The target was a protein from Planctomycetia that contains a transcriptional coactivator p15 (PC4) C-terminal domain. Its binding site combined β-strands, whose backbones were available for pairing, with an adjoining helical surface of nonpolar and charged side chains.

Target sequence: MTDKKKPIDTVRLPGGMKATTWFNTSEKGKTFTTTTITRTFKGKDGFKDSTSFSHDELLKVAKIAEQAYDRITDIKASEADKSNDSSED

The starting design was a minibinder of 93 residues: SEEEEDKDMRLYKDPEEGGRWHIRMTNVFVFSADESPRAQRRRFRRRLLRMARRIRRVIRRIRAEGTAKARRDARELEKQLAEVLIRIARLAQ

Modelled complex:
């Protein structure tokens, strides 16, 4: 088992399509996210990911991209709320 | 001049399948964690707009095949394009 970064979020749609998001740190220490959209299929050596899509999958790509965007927005908002939560009744 | 504006999204026909269009996407989405919410929204809107333009080009190429199947596929993609445009309009708020 190889060491690999854990994604911070994974969104899935039917047909093996997923949008996987990671935190990354640049050489200067700046944090950013990277989201990659792939389709998982079973090859001879196990499951593989592809970044090629048939023409009839384009709306699904747009939908999963939007879902990943919403997840990132929610994650960022949740972190900001925790930092500034003064908690009132 | 030809085109570098579409390096991240390449449209090609699969020679093994003889009529299926495939799209290879090299960099789908990168979101900076320190971007303001407004900047992130604008950047995402711009990416969807580029996708809408690519869908239009795919529709034109499929429709040019001239078959009944091609017209049906193009009509289906037009419905998909309309949905993407609605999403783009929402992001302009």
């Amino acid at each position: 088992m190889t060491d690999k970064k854990k994604p911070i979020d994974t969104v899935r749609l039917p047909g093996g399509m997923k949008a996987t998001t990671w935190f990354n740190t640049s050489e200067k220490g700046k944090t950013f996210t990277t989201t990659t959209i792939t389709r998982t299929f079973k090859g001879k050596d196990g499951f593989k990911d592809s970044t090629s899509f048939s023409h009839d999958e384009l709306l699904k790509v747009a939908k999963i991209a939007e879902q990943a965007y919403d997840r990132i927005t929610d994650i960022k908002a949740s972190e900001a709320d925790k930092s500034n939560d003064s908690s009132e009744d | 001049s030809e085109e570098e504006e579409d390096k991240d999204m390449r449209l090609y026909k699969d020679p093994e399948e003889g009529g299926r269009w495939h799209i290879r996407m090299t960099n789908v989405f990168v979101f900076s964690a320190d971007e303001s919410p407004r900047a992130q929204r604008r950047r995402f809107r711009r990416r969807l707009l580029r996708m809408a333009r690519r869908i239009r080009r795919v529709i034109r190429r499929i429709r040019a095949e001239g078959t009944a199947k091609a017209r049906r596929d193009a009509r289906e993609l037009e419905k998909q394009l309309a949905e993407v445009l609605i999403r783009i309009a929402r992001l302009a708020q």

All structures and binding outcomes described here were predicted by computer, and none was measured.

In the starting model, binder Trp21, Ile23 and Met25 paired through their backbones with target His55, Phe53 and Thr51, while binder Phe29 and Phe31 paired with target Thr35 and Thr33. The binder's second and third helices lay against the helical surface. Each trial introduced mutations into the best design so far, called the parent sequence.

## Trial 1: F31V

The predicted binding outlook for F31V was strongly negative. Phe31, on the binder's third strand, had hydrogen-bonded through its backbone to target Thr33 and rested its ring against target Tyr69 and Ile72. The variant could not be placed reliably on the target. Valine suits a strand, but was probably too short to reach the helix.

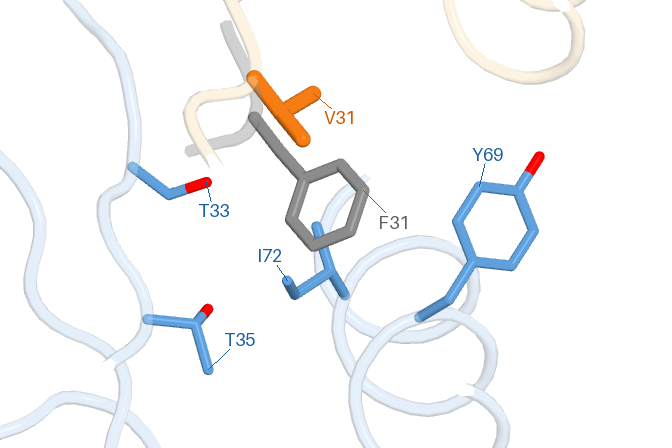
F31V is shown with the old side chain in gray, the new one in orange, and target Thr33, Thr35, Tyr69 and Ile72 in blue. The close-ups each come from a single predicted structure, whose polar contacts are dashed; a bond that most other predictions lack is treated as absent in the text.

## Trial 2: F29Y, F31M and E83L

With F29Y, F31M and E83L on the binder, predicted binding fell far below that of the parent sequence. Binder Phe29 had lain against target Thr35 and Ala65, and Glu83, in the third helix, against target Leu59. No dependable complex emerged. Altering both phenylalanines may have disrupted the third strand's packing, but no single mutation could be blamed.

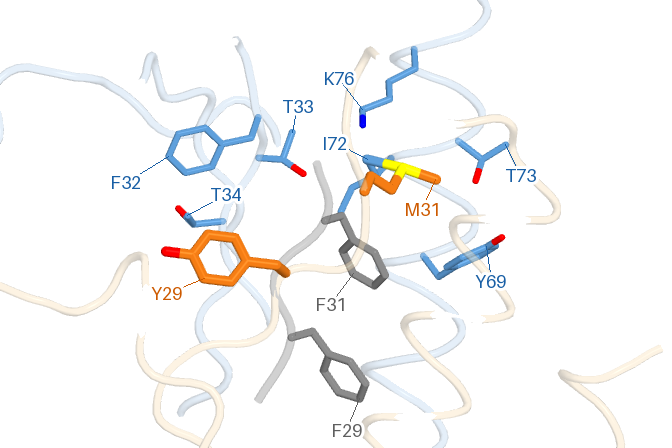
F31M and F29Y are shown with target residues including Thr33, Tyr69 and Ile72.

## Trial 3: F31W

Relative to the parent sequence, F31W was predicted to make a much poorer binder. Its position on the target became uncertain. Tryptophan preserved aromatic character, but its larger ring system may have been hard to accommodate beside target Tyr69 and Ile72 in an otherwise unchanged binder.

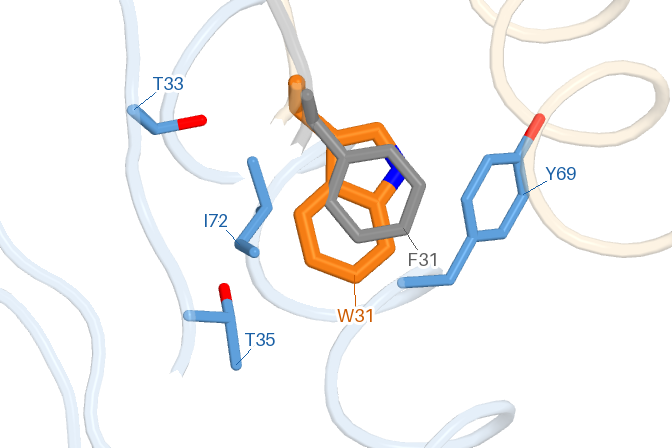
F31W is shown beside target Thr33, Thr35, Tyr69 and Ile72.

## Trial 4: F29H

For F29H, the computed binding outlook was very unfavorable. The model gave no trustworthy arrangement of the two proteins. Histidine is smaller and more polar than phenylalanine, and plausibly made a poor cover for the methyl groups of target Thr35 and Ala65.

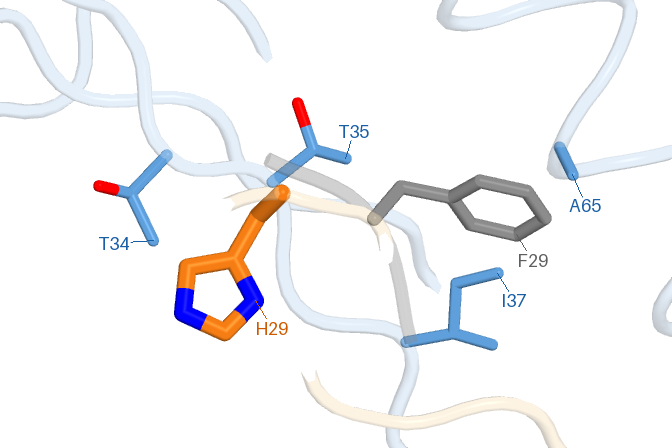
F29H is laid onto the earlier design's pose, with target Thr34, Thr35, Ile37 and Ala65.

## Trial 5: F31H

F31H on the binder sent predicted binding sharply down from the parent sequence. Again the binding geometry was unresolved. A flat ring alone apparently did not suffice against target Tyr69 and Ile72, perhaps because burying histidine's nitrogens is costly without hydrogen-bonding partners.

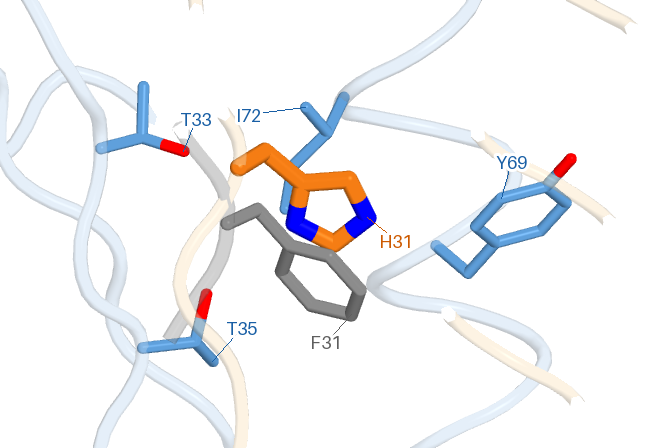
F31H is shown with target Thr33, Thr35, Tyr69 and Ile72.

## Trial 6: M25I, V28A and F31W

Compared with the parent sequence, M25I, V28A and F31W made a poorer binder in the prediction. Here binder Trp31 kept the contacts of the phenylalanine, and Ala28 gained a backbone hydrogen bond to target Thr35. In the preceding loop, however, Ile25 touched target Phe53 without reaching Val61 as methionine had. The accompanying mutations seemed to help accommodate tryptophan, though not enough for the set to be kept.

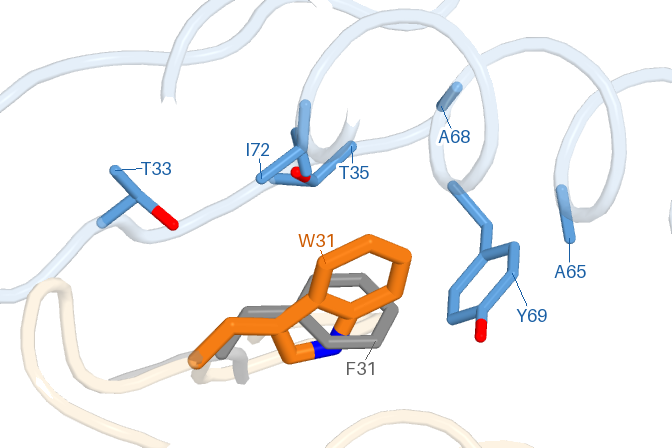
F31W is shown among target Thr33, Thr35, Ala65, Ala68, Tyr69 and Ile72.

## Trial 7: R41A, I62T and R87E

The modelled binding outlook for R41A, I62T and R87E was strongly negative. In the parent sequence, Arg41 had grazed target Tyr69, Ile62 had met target His55, and Arg87 had formed a salt bridge with target Glu66. The variant had no reliable placement. Repulsion between the new glutamate and Glu66 was a plausible cause, although the trial did not isolate it.

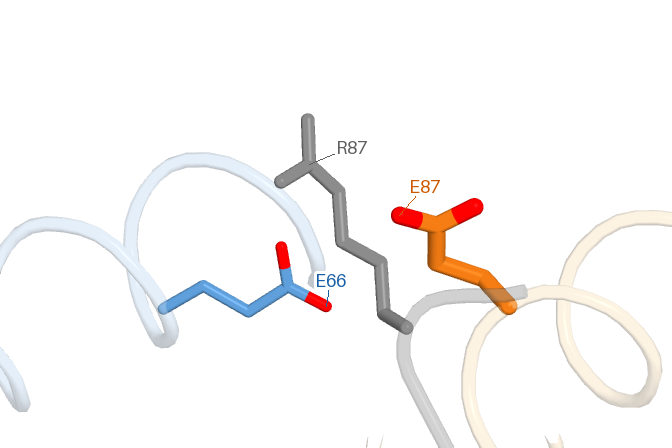
R87E is shown with target Glu66.

## Trial 8: A33M

With A33M on the binder, predicted binding rose far above that of the parent sequence. Ala33, in the loop after the third strand, had touched only target Thr31. Methionine also reached target Phe23, Lys76 and Glu79, and its backbone hydrogen-bonded with Thr31. The long, flexible side chain probably filled unused space between an aromatic ring and the aliphatic portions of charged residues. Elsewhere, binder Asn27 gained a backbone bond to target Ile37, while binder Val28 lost its contact there. A33M was carried forward.

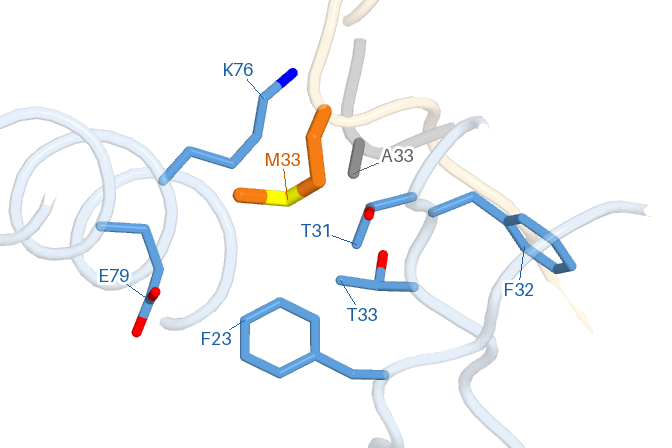
A33M is shown with target residues including Phe23, Thr31, Lys76 and Glu79.

## Trial 9: V84L

Relative to the new parent sequence, V84L was expected to make a poorer binder. Like valine, leucine at this third-helix position only brushed target Leu59 and Ala62. Meanwhile, binder Met25 lost contact with target Phe53 and Leu58, suggesting that the extra bulk disturbed packing elsewhere.

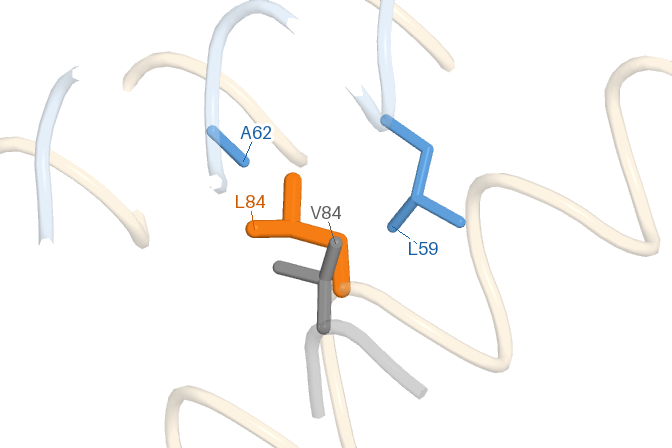
V84L is shown near target Leu59 and Ala62.

## Trial 10: R20K, R24E and Q40M

The predicted binding outlook for R20K, R24E and Q40M was positive. Both arginines, on the binder's second strand, had made only marginal contact. Lys20 now lay against target Ser54 and His55 and formed a salt bridge with Asp56, while Glu24 hydrogen-bonded to target Thr51 and touched Ser52.

In the binder's second helix, Met40 gave up glutamine's hydrogen bonds to target Thr73 and Lys76, but packed against both, retained Tyr69 and added Ile72. Either the closer polar contacts or the wider nonpolar packing could have produced the gain. All three mutations entered the parent sequence.

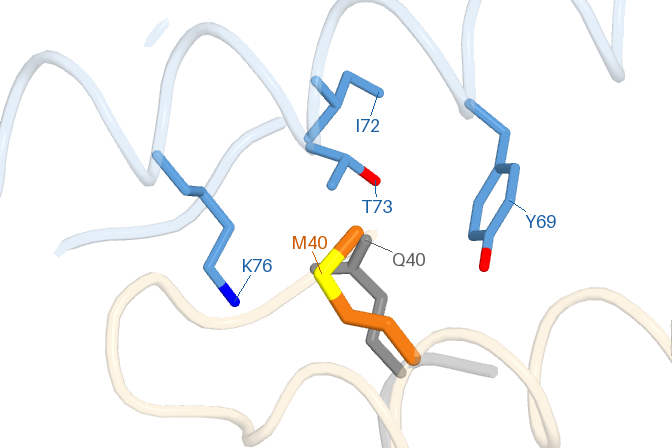
Q40M is shown with target Tyr69, Ile72, Thr73 and Lys76.

## Trial 11: V84Q

V84Q on the binder lowered computed binding relative to the parent sequence. Where valine had scarcely reached the target, glutamine contacted target Ala62 and hydrogen-bonded to Glu66. Binder Arg87 lost its contact with the like-charged target Lys63. These changes did not readily explain the decline.

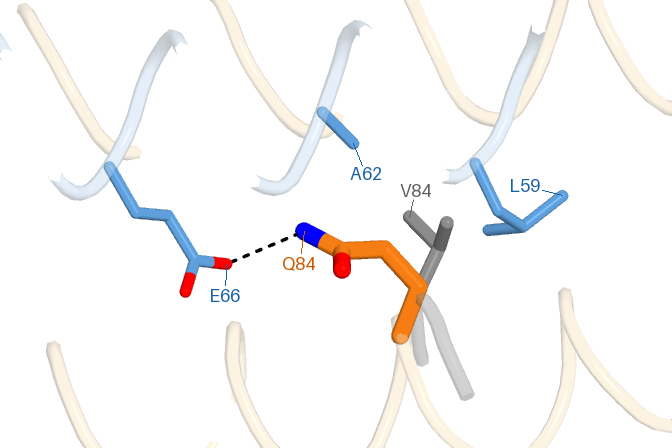
V84Q is shown with target Leu59, Ala62 and Glu66.

## Trial 12: K20Y, I23M and R41L

Against the parent sequence, K20Y, I23M and R41L were predicted to make a much poorer binder. Tyr20 could not maintain the salt bridge to target Asp56, and Met23 retained target Leu58 but lost His55. Binder Leu41 gained packing against target Tyr69, which apparently did not offset the losses along the second strand.

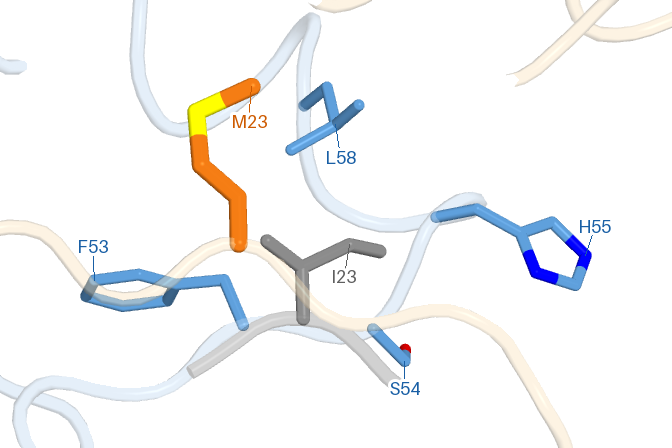
I23M is shown with target Phe53, Ser54, His55 and Leu58.

## Trial 13: S32P

The computed binding outlook for S32P was neutral. Proline, at the end of the third strand, preserved the backbone hydrogen bond to target Lys76, consistent with a bond that needed only the carbonyl oxygen. Binder Met33 gained contact with target Phe32, but the mutation was not retained.

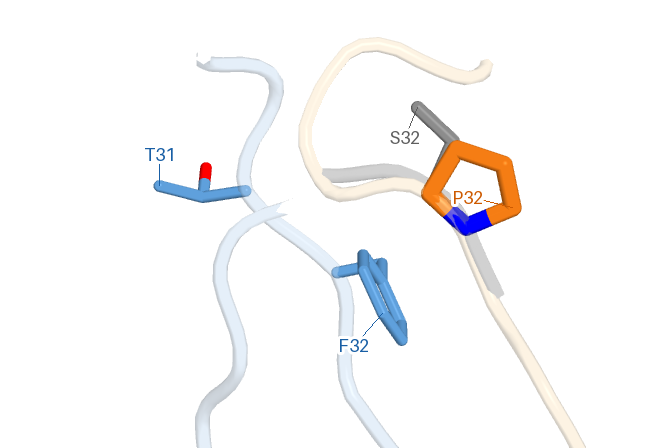
S32P is shown beside target Thr31 and Phe32.

## Trial 14: F29W, E35V and L48F

With F29W, E35V and L48F on the binder, modelled binding dropped far below that of the parent sequence. Val35 kept its backbone bond to target Lys76, and Phe48 made fuller contact with target Ala62. Trp29, however, lost packing against target Thr35, and binder Asn27 and Phe31 lost hydrogen bonding. The bulky indole may have distorted the strand pairing, though it was not tested alone.

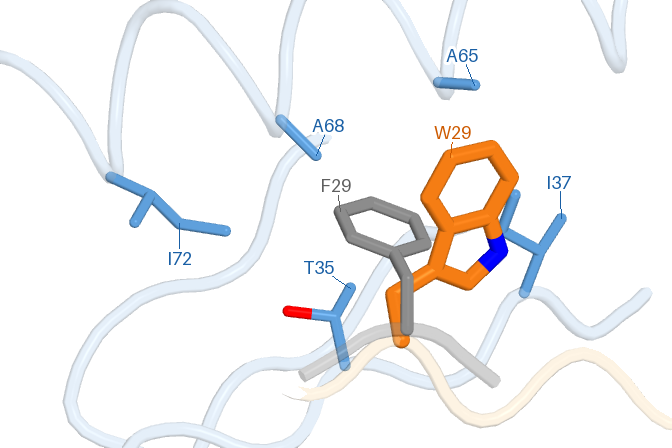
F29W is shown among target Thr35, Ile37, Ala65, Ala68 and Ile72.

## Trial 15: I23K

Relative to the parent sequence, I23K made a far poorer binder in the model. The backbone still paired with target Phe53, but the side chain no longer packed against target His55 and Leu58. Binder Lys20 also lost contact with target Ser54 and His55. A charged group was probably ill suited to the nonpolar patch that isoleucine had covered.

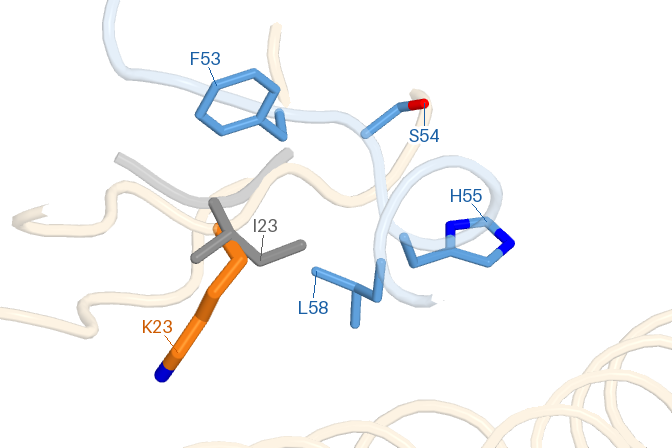
I23K is shown with target Phe53, Ser54, His55 and Leu58.

## Trial 16: H22Y, N27L and L91S

For H22Y, N27L and L91S, the predicted binding outlook was negative. Tyr22 extended histidine's contact with target Ser54 to Ser52 and Phe53, and Leu27 preserved asparagine's contacts with target Ile37. Ser91 lacked leucine's glancing contact with target Tyr69, and binder Phe31 also lost that ring. Looser packing around Tyr69 may have outweighed the gains.

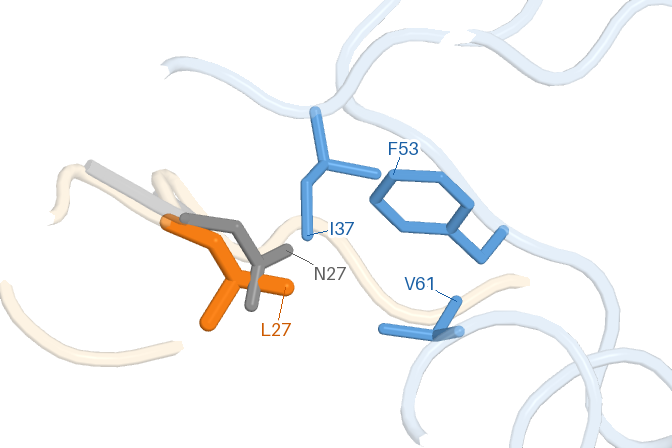
N27L is shown with target Ile37, Phe53 and Val61.

## Trial 17: Y12K, E83R and R87M

Y12K, E83R and R87M on the binder left predicted binding level with the parent sequence. Lys12 lost tyrosine's hydrogen bond to target Ser52. Met87 exchanged the salt bridge to target Glu66 for packing against Ala62 and Glu66. It also removed a positive charge near target Lys63, but Arg83 introduced another. The effects may have cancelled, and the set was not kept.

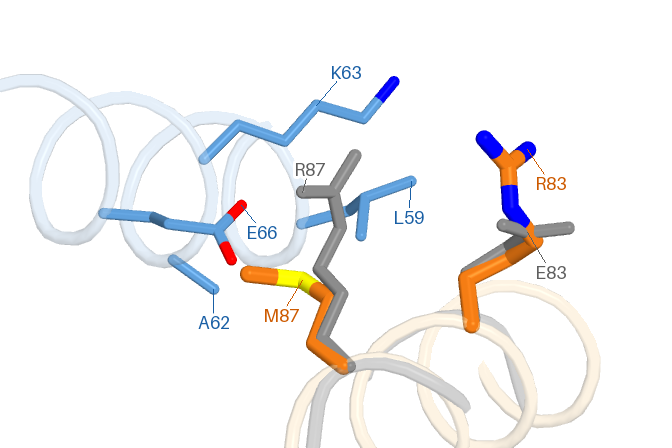
R87M and E83R are shown with target Leu59, Ala62, Lys63 and Glu66.

## Trial 18: E24N, N27W and F29T

Compared with the parent sequence, E24N, N27W and F29T were predicted to make a roughly equivalent binder. Asn24 kept the hydrogen bond to target Thr51. Thr29 still paired with target Thr35 but lost the ring's packing, while Trp27 gave up its backbone bond and spread across target Ile37, Val61 and Ala65. Tryptophan may thus have supplied from a different position the coverage that Phe29 had provided. The parent sequence stayed unchanged.

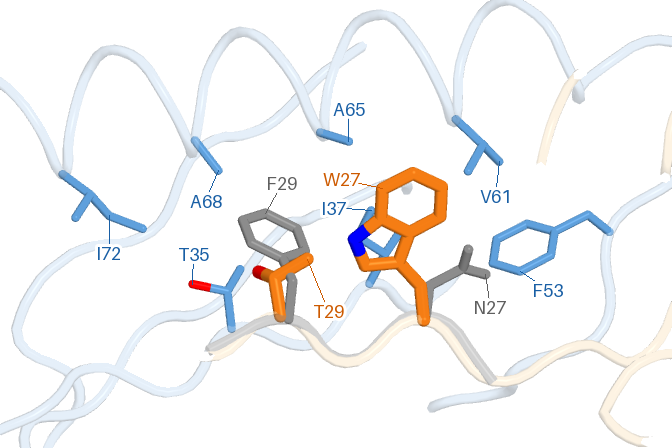
N27W and F29T are shown with target residues including Thr35, Ile37, Val61 and Ala65.

## Trial 19: T26P

The modelled binding outlook for T26P was neutral. Neither residue at this loop position made lasting contact with the target. Some contacts elsewhere disappeared at no evident cost, including the salt bridge from binder Asp34 to target Lys30. The mutation was not adopted.

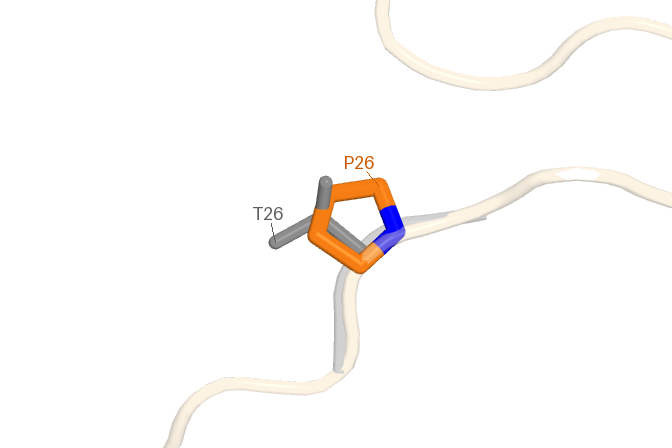
T26P is shown with no target residue close enough to be drawn.

## The final design and its interface

The best design came from trial 10. It carried R20K, R24E, A33M and Q40M, and was predicted to bind far better than the starting design, with a confidently modelled interface.

Final sequence: SEEEEDKDMRLYKDPEEGGKWHIEMTNVFVFSMDESPRAMRRRFRRRLLRMARRIRRVIRRIRAEGTAKARRDARELEKQLAEVLIRIARLAQ

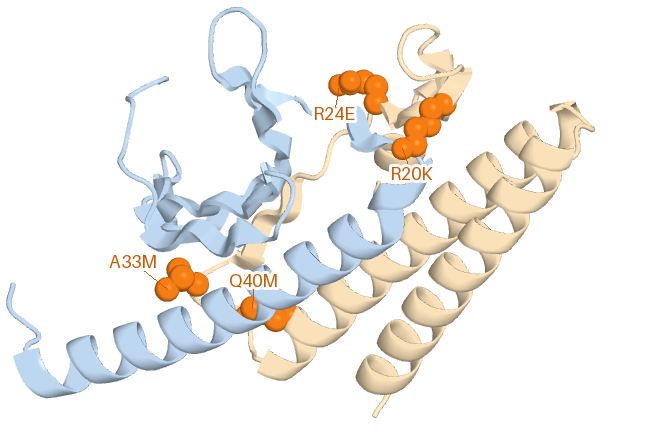
The final complex is shown with the target in pale blue, the binder in pale orange, and the side chains changed by R20K, R24E, A33M and Q40M as orange spheres.

The predictions favored a binder that paired its backbone with the target's strands and covered the neighboring helical surface with well-fitted nonpolar side chains. Binder position 23 suited isoleucine against target Leu58, and position 31 suited phenylalanine against target Tyr69 and Ile72. An aromatic ring near target Ala65 also appeared important, supplied by Phe29 or, in one combination, by Trp27.

The clearest gain came from a long, flexible methionine at binder position 33, reaching toward target Phe23, Lys76 and Glu79. Binder Lys20 near target Asp56, Glu24 near target Thr51, and Met40 against the helix were favored as a group.

The predictions argued against valine, histidine or tryptophan at binder position 31, histidine at 29, lysine at 23, and the larger leucine or glutamine at 84. With less certainty, they also discouraged an acidic residue facing target Glu66. Proline was tolerated at binder positions 26 and 32, whereas the main packing positions favored a close match in both size and polarity.